Student: The target is an Hpt domain-containing protein from Sphingorhabdus sp.: MPNVLTTDKDVLLQAIKDHSEAEEHSSRADDVTDSKTQRSAQRLAERIPAYLENCSHNVTIMQEALDRADFEAVAILGHNLRGSGGAFGFQAITDFGAGLELASEDNDLEKARTLLRALSSYLKGIEIPA

The starting binder is a nanobody: QVQLVESGGGLVQPGGSLRLSCAASGSTFSENAVGWYRQAPGKQRELVAHINIFGRTGYADSVKGRFTISRDNAKNTVYLQMNSLKPEDTAVYYCNEAFYIDYGGRPYVRPANDSWGQGTQVTVSS

Predicted complex (target, then binder):
């Protein structure tokens, strides 16, 4: 099937840039140093690739922790995802973090592994389609 | 590995309702978002609605307020409730797993699988 959702890295990156500019425009309503606000929004967008790479690394760490039944490590990293996802504009990452915290509180290995596989798939979906 | 089967289509008059089902074999629905797509004759397939594993949804503007997507992970089934149907809703409807990114309220959704089911025909006609 050709190109029903022909979205690639450039389109995703443009969506990220458009969101950052919308945030910048909203902040401009406060009328405080517009060029600083623009540069801050631009710097956040530039950090997104590194943030997502770090999220992928933390998935690996949590998978290894679950092999040892170390739910406390998963809860800590889940909490960090919950706290950071929204700041970078990714509500799904916040939701994954909250889910991992809850699964860790319940010592629910299967649920934690399912959430980690889903998070891994989510992060791969952000990577460039051909 | 996931086999998705669409059902629930049919012939209905304008203003009518239909409920489509997307059933999966196996247990993979809990890991992925799902999208409903449609393709009218001579047109490209388009995304109609999507739902992620946490229940967050999104809709094409042409169906907002009329269509509702939902999922039942226990049954490995995703539903599309279609109300107030119009002739322009006539199409073959397909479901597929989806990569879903919800950055800043702007969903980027693409099918996770290259293969599609047979779909289910919806025809809205007097």
């Amino acid at each position: 099937m050709p190109n029903v959702l022909t979205t690639d890295k450039d389109v995703l990156l443009q969506a990220i840039k458009d969101h950052s500019e919308a945030e910048e425009h909203s902040s401009r309503a406060d009328d405080v140093t517009d060029s600083k606000t623009q540069r801050s929004a631009q710097r956040l967008a530039e950090r997104i690739p590194a943030y997502l790479e770090n999220c992928s690394h933390n998935v690996t760490i949590m998978q290894e922790a679950l092999d040892r039944a170390d739910f406390e490590a998963v809860a800590i990293l889940g909490h960090n995802l919950r706290g950071s996802g929204g700041a970078f504009g990714f509500q799904a990452i916040t939701d994954f973090g909250a889910g991992l915290e809850l699964a860790s509180e319940d010592n629910d290995l299967e649920k934690a592994r399912t959430l980690l596989r889903a998070l891994s798939s989510y992060l791969k979906g952000i990577e460039i389609p051909a | 590995q996931v086999q998705l089967v669409e059902s629930g289509g049919g012939l209905v008059q304008p203003g009518g309702s239909l409920r489509l089902s997307c059933a999966a074999s196996g247990s993979t629905f809990s890991e992925n978002a799902v999208g409903w797509y449609r393709q009218a004759p001579g047109k490209q397939r388009e995304l109609v609605a999507h739902i992620n594993i946490f229940g967050r949804t999104g809709y094409a503007d042409s169906v907002k307020g009329r269509f509702t997507i939902s999922r039942d992970n226990a049954k490995n089934t995703v539903y599309l409730q279609m109300n107030s149907l119009k002739p322009e809703d006539t199409a073959v409807y397909y479901c597929n797993e989806a990569f879903y990114i919800d950055y800043g309220g702007r969903p980027y959704v693409r099918p996770a699988n290259d293969s599609w089911g047979q779909g289910t025909q919806v025809t809205v006609s007097s």

With each chain numbered sequentially, without an antibody scheme, where do they meet?

Tutor: On a mostly helical surface. The binder's CDR1 loop lies against target Arg117, Ala118 and Ser121, and CDR2 covers Gln91, Asp95, Phe96 and Leu115. CDR3 reaches Ile16, His19, the stretch from Phe88 to Ala92, and Tyr122. Every structure and outcome here is computed, with no experimental confirmation.

Student: Binder Val109, in CDR3, has no lasting target contact. Does Val109Asn improve recognition?

Tutor: No, predicted recognition is about the same. Asparagine finds no steady partner either, which probably explains why the added polarity matters little. The starting design remains our baseline.

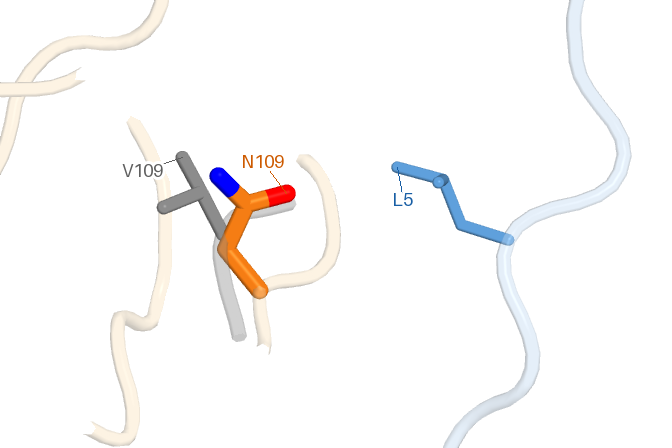
Val109Asn is shown near target Leu5, with the old side chain gray, the new one orange and target residues blue. The close-ups each come from a single predicted structure, whose polar contacts are dashed; only those that persist from model to model count as bonds in the text.

Student: Binder Arg110, in CDR3, grazes target Lys124 and Gly125. Is Arg110Val an improvement?

Tutor: No, it's a large predicted step backward, and the mutant cannot be placed reliably. Arginine's reach or charge may matter, though such light contacts don't explain so large a loss.

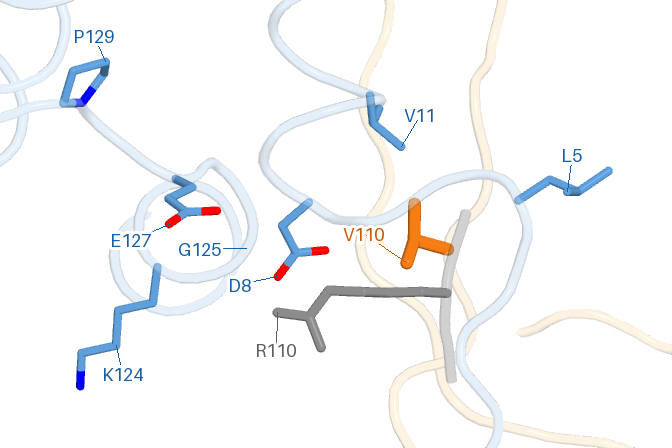
Arg110Val is shown with target Asp8, Lys124, Gly125 and Glu127.

Student: Binder Asp102, in CDR3, rests against target Gln91 and Ala92, hydrogen-bonding to the Ala92 backbone and Tyr122. How's binding affected by Asp102Phe?

Tutor: Very negatively, in the prediction, and no dependable binding arrangement emerges. A bulky, nonpolar ring probably suits this spot poorly compared with a small carboxylate.

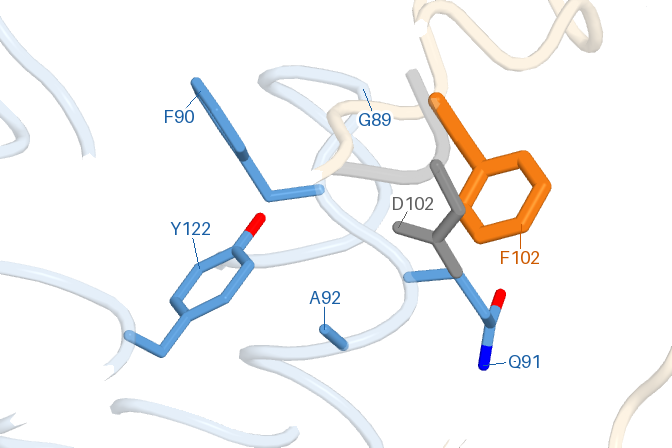
Asp102Phe is shown with target Gln91, Ala92 and Tyr122.

Student: Binder Pro107, in CDR3, makes no steady contact. Suppose I say Pro107Arg would impair recognition. True?

Tutor: Not true; predicted recognition improves, and this becomes the baseline. Arg107 meets target Met1, while binder Asp102 loses its Ala92 contact and its hydrogen bonds to Ala92 and Tyr122. The gain might come from the new contact or from releasing proline's constraint on the backbone.

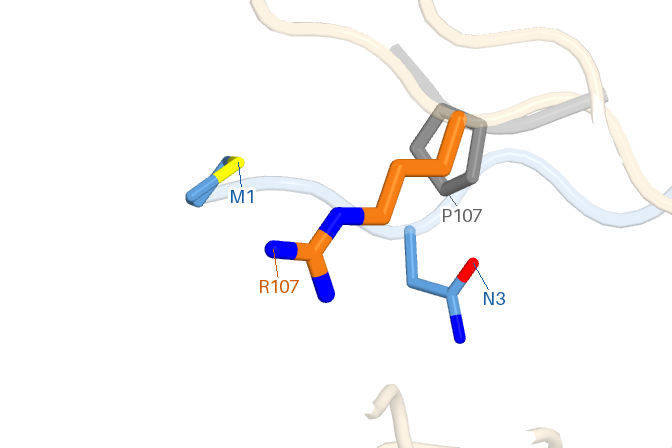
Pro107Arg is shown with target Met1 and Asn3.

Student: Binder Asp102 now touches only target Gln91. Which way does affinity move with Asp102Tyr?

Tutor: Predicted affinity moves sharply downward, leaving the complex uncertain. Adding a hydroxyl to the ring apparently doesn't replace what aspartate offers.

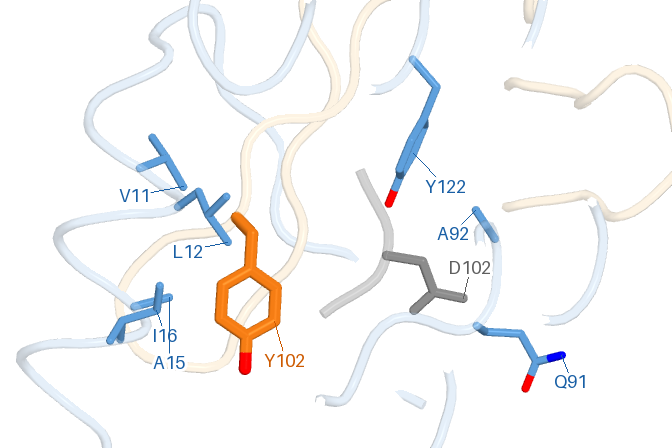
Asp102Tyr is overlaid on the earlier pose, near target Gln91, Ala92 and Tyr122.

Student: Does Asp102Leu, at that same spot beside target Gln91, bring stronger binding than the baseline's?

Tutor: No, predicted binding weakens greatly, with no trustworthy placement. Leucine is shaped roughly like aspartate, which suggests that losing polarity or charge is costly even without a ring.

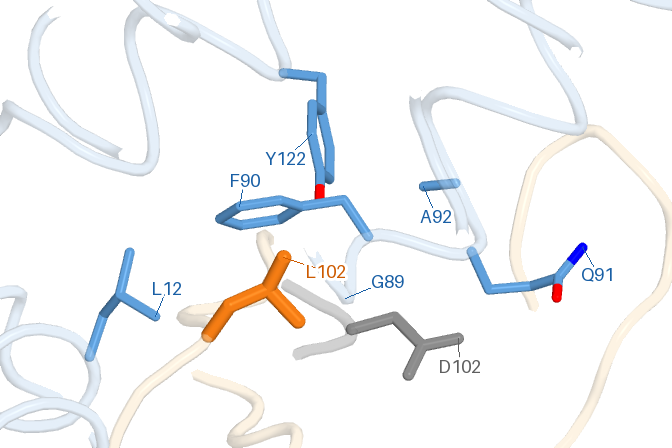
Asp102Leu is overlaid on the earlier pose, near target Phe90, Gln91 and Tyr122.

Student: Binder Phe54, in CDR2, nestles against target Asp95, Phe96 and Leu115. Does Phe54Arg confer improved recognition?

Tutor: No, modelled recognition worsens severely, and the mutant has no clear fit. Arginine could in principle pair with Asp95, but Phe96 and Leu115 likely need a hydrophobic partner.

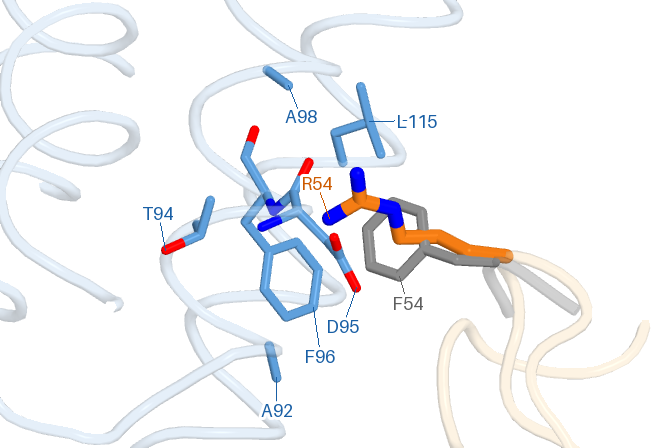
Phe54Arg is overlaid on the earlier pose, beside target Asp95, Phe96 and Leu115.

Student: Binder Arg107 touches target Met1. Is Arg107Glu an improvement over the baseline?

Tutor: No, it's predicted to be on par, so arginine stays. Glu107 has no steady contact, while binder Asp102 gains hydrogen bonds to the backbone of target Gln91 and Ala92. Since opposite charges fare alike, the earlier gain may owe more to removing proline than to touching Met1.

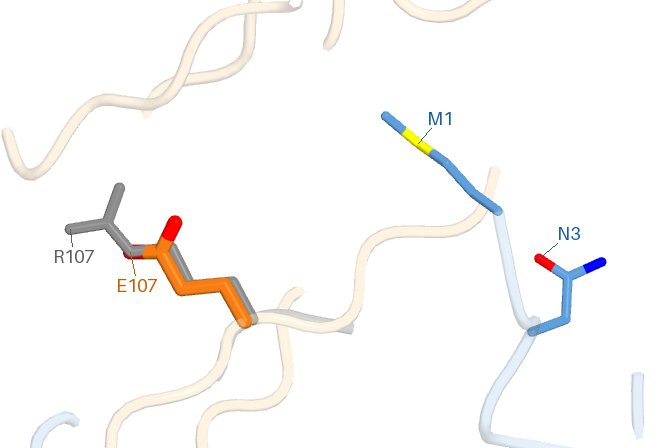
Arg107Glu is shown with target Met1 and Asn3.

Student: Back at binder Phe54, against target Asp95, Phe96 and Leu115, how's binding affected by Phe54Lys?

Tutor: Negatively, by a wide predicted margin, with no reliable docking. Lysine's flexible, charged chain probably cannot reproduce the ring's flat nonpolar surface.

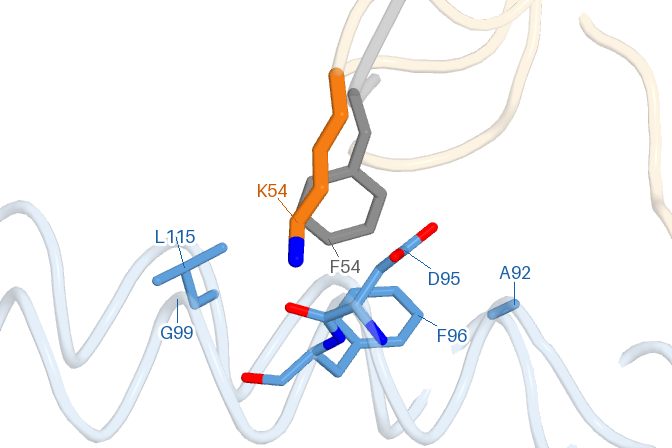
Phe54Lys is overlaid on the earlier pose, beside target Asp95, Phe96 and Leu115.

Student: Binder Tyr59, in CDR2, has no consistent target contact. Is it true that Tyr59Thr would impair recognition?

Tutor: Not true; computed recognition stays steady. Threonine only brushes target Asn3, suggesting a peripheral position. The baseline keeps tyrosine.

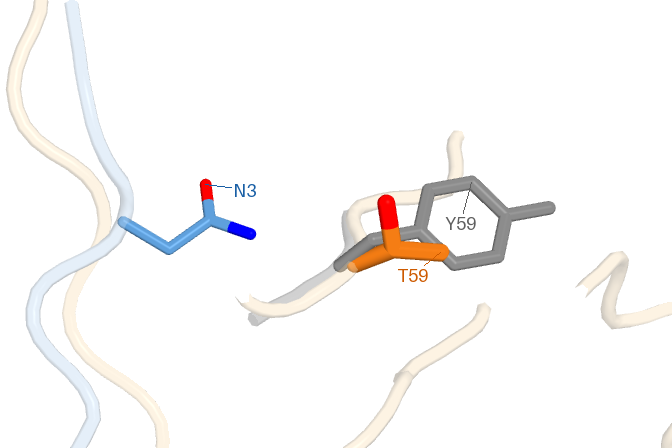
Tyr59Thr is shown with target Asn3.

Student: Which direction does affinity move with Phe54Gln, replacing the ring that lies on target Asp95, Phe96 and Leu115?

Tutor: Far downward, as predicted here, and the binder's position becomes uncertain. Glutamine is neutral but polar, so positive charge alone seems not to explain the losses at this position.

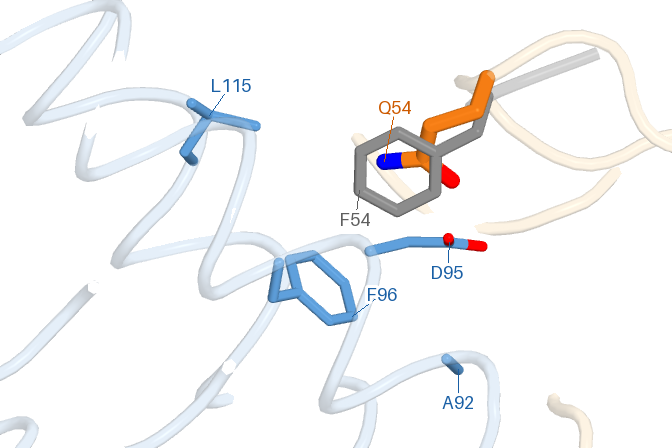
Phe54Gln is overlaid on the earlier pose, beside target Asp95, Phe96 and Leu115.

Student: Binder Asp102 still leans on target Gln91. Does Asp102Val bring about stronger binding?

Tutor: No, binding is expected to be much weaker, and no convincing complex forms. Even a small hydrophobic residue fares badly, pointing to the lost carboxylate more than to bulk.

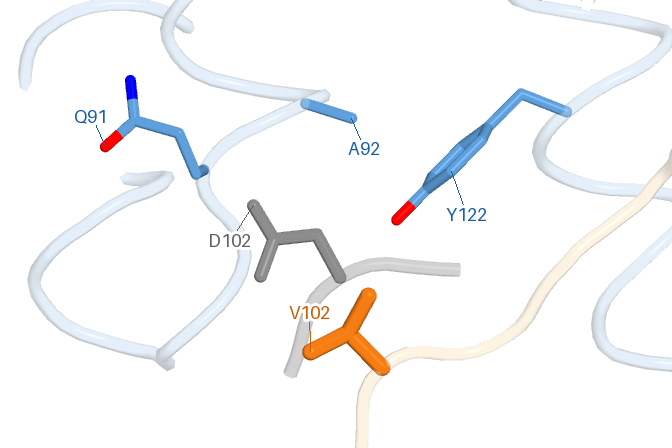
Asp102Val is overlaid on the earlier pose, near target Gln91, Ala92 and Tyr122.

Student: Phe54Tyr keeps the binder's ring where it meets target Asp95, Phe96 and Leu115. Does it improve recognition?

Tutor: No, predicted recognition is far worse, with no dependable placement. Tyrosine adds only a hydroxyl, so the patch may be too tight or too nonpolar to accept it.

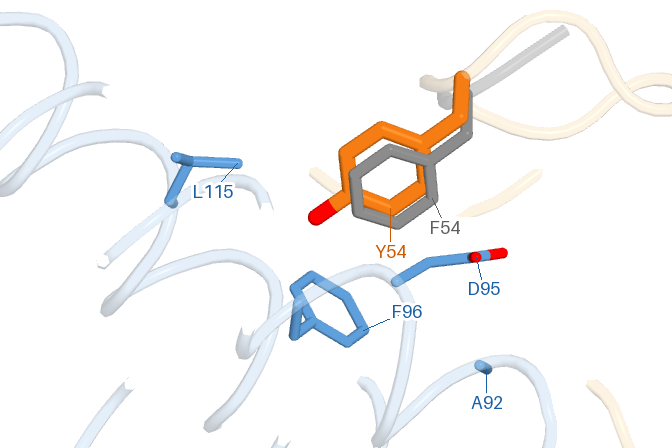
Phe54Tyr is overlaid on the earlier pose, beside target Asp95, Phe96 and Leu115.

Student: Binder Gly104, in CDR3, shares a backbone-to-backbone hydrogen bond with target Gly89. Is Gly104Asn an improvement?

Tutor: Yes, a predicted improvement, and it joins the baseline. That bond persists, and binder Tyr108 now contacts target Leu12, though binder Asn32 loses its hydrogen bond to target Ser121. Replacing flexible glycine may steady the loop.

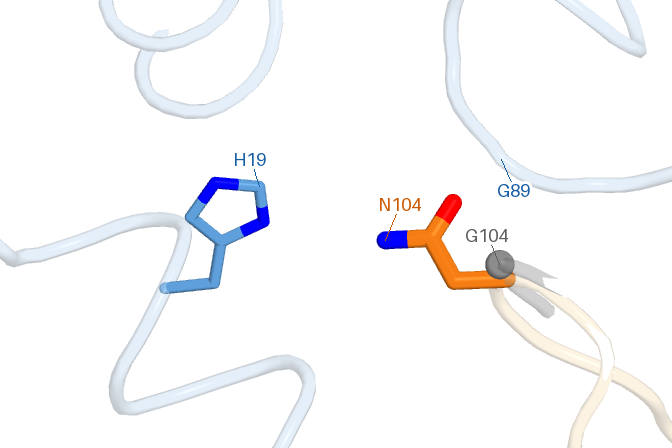
Gly104Asn is shown with target His19 and Gly89.

Student: That leaves binder Asn32, in CDR1, without a steady partner. How's binding affected by Asn32Tyr?

Tutor: It isn't, really, in the prediction. Tyrosine skims target Ser121, and binder Ile101 gains contact with target Gly125, but these apparently add little. Asparagine stays.

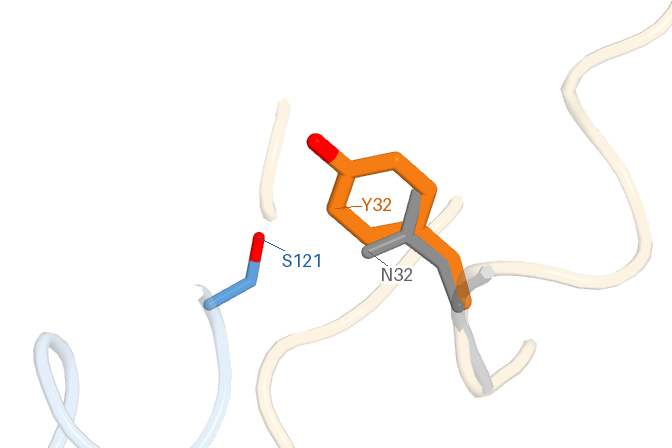
Asn32Tyr is shown with target Ser121.

Student: Binder Tyr100, in CDR3, just reaches target Tyr122. Suppose I say Tyr100Asp would impair recognition. True?

Tutor: Not true; predicted recognition improves, and the change is kept. Asp100 still only grazes Tyr122. Elsewhere, binder Asn32 regains its hydrogen bond to target Ser121, and binder Ile101 and Asp102 gain contact with target Gly125 and Phe90, respectively. Binder Leu47 loses touch with target Leu5. The benefit seems indirect, perhaps because a smaller side chain lets CDR3 settle differently.

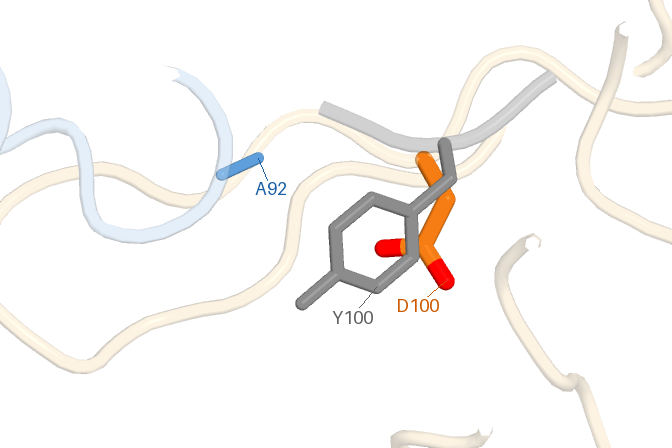
Tyr100Asp is shown with target Ala92.

Student: Which design comes out best overall?

Tutor: Tyr100Asp + Gly104Asn + Pro107Arg, which is confidently placed and predicted to bind far better than the start: QVQLVESGGGLVQPGGSLRLSCAASGSTFSENAVGWYRQAPGKQRELVAHINIFGRTGYADSVKGRFTISRDNAKNTVYLQMNSLKPEDTAVYYCNEAFDIDYNGRRYVRPANDSWGQGTQVTVSS

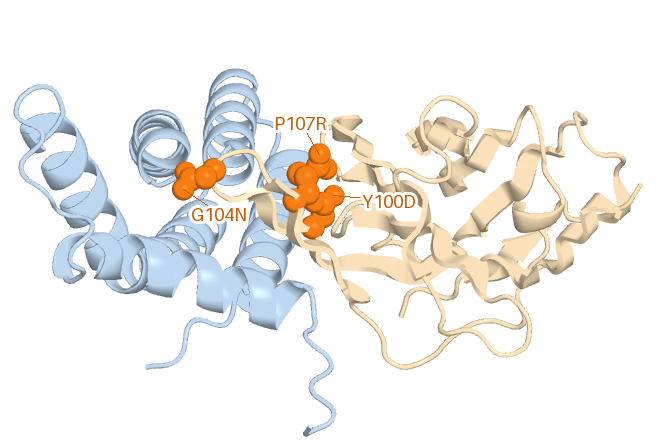
The final complex is shown with the target pale blue, the binder pale orange and the changed side chains as orange spheres.

Student: What does this target want from a binder?

Tutor: The predictions favor phenylalanine at binder position 54, against target Phe96 and Leu115. They favor small, acidic Asp102, which in the final design hydrogen-bonds to target Tyr122 and the backbone of Gln91 and Ala92. They also favor long, polar Arg110, which ends up bonding to the backbone of target Gly125 despite the like charge of target Lys9 nearby.

Around these, binder Ile101 and Tyr103 cover hydrophobic target residues including Leu12 and Phe90, while binder Glu31 and Arg56 form salt bridges with target Arg117 and Asp95. No mutant tests those positions.

The predicted gains come from CDR3 positions whose side chains touch little and may instead shape the loop: aspartate at 100, asparagine at 104, and arginine or glutamate in place of proline at 107. The predictions argue against charged or polar replacements at 54, even tyrosine, against hydrophobic or aromatic residues at 102, and against valine at 110.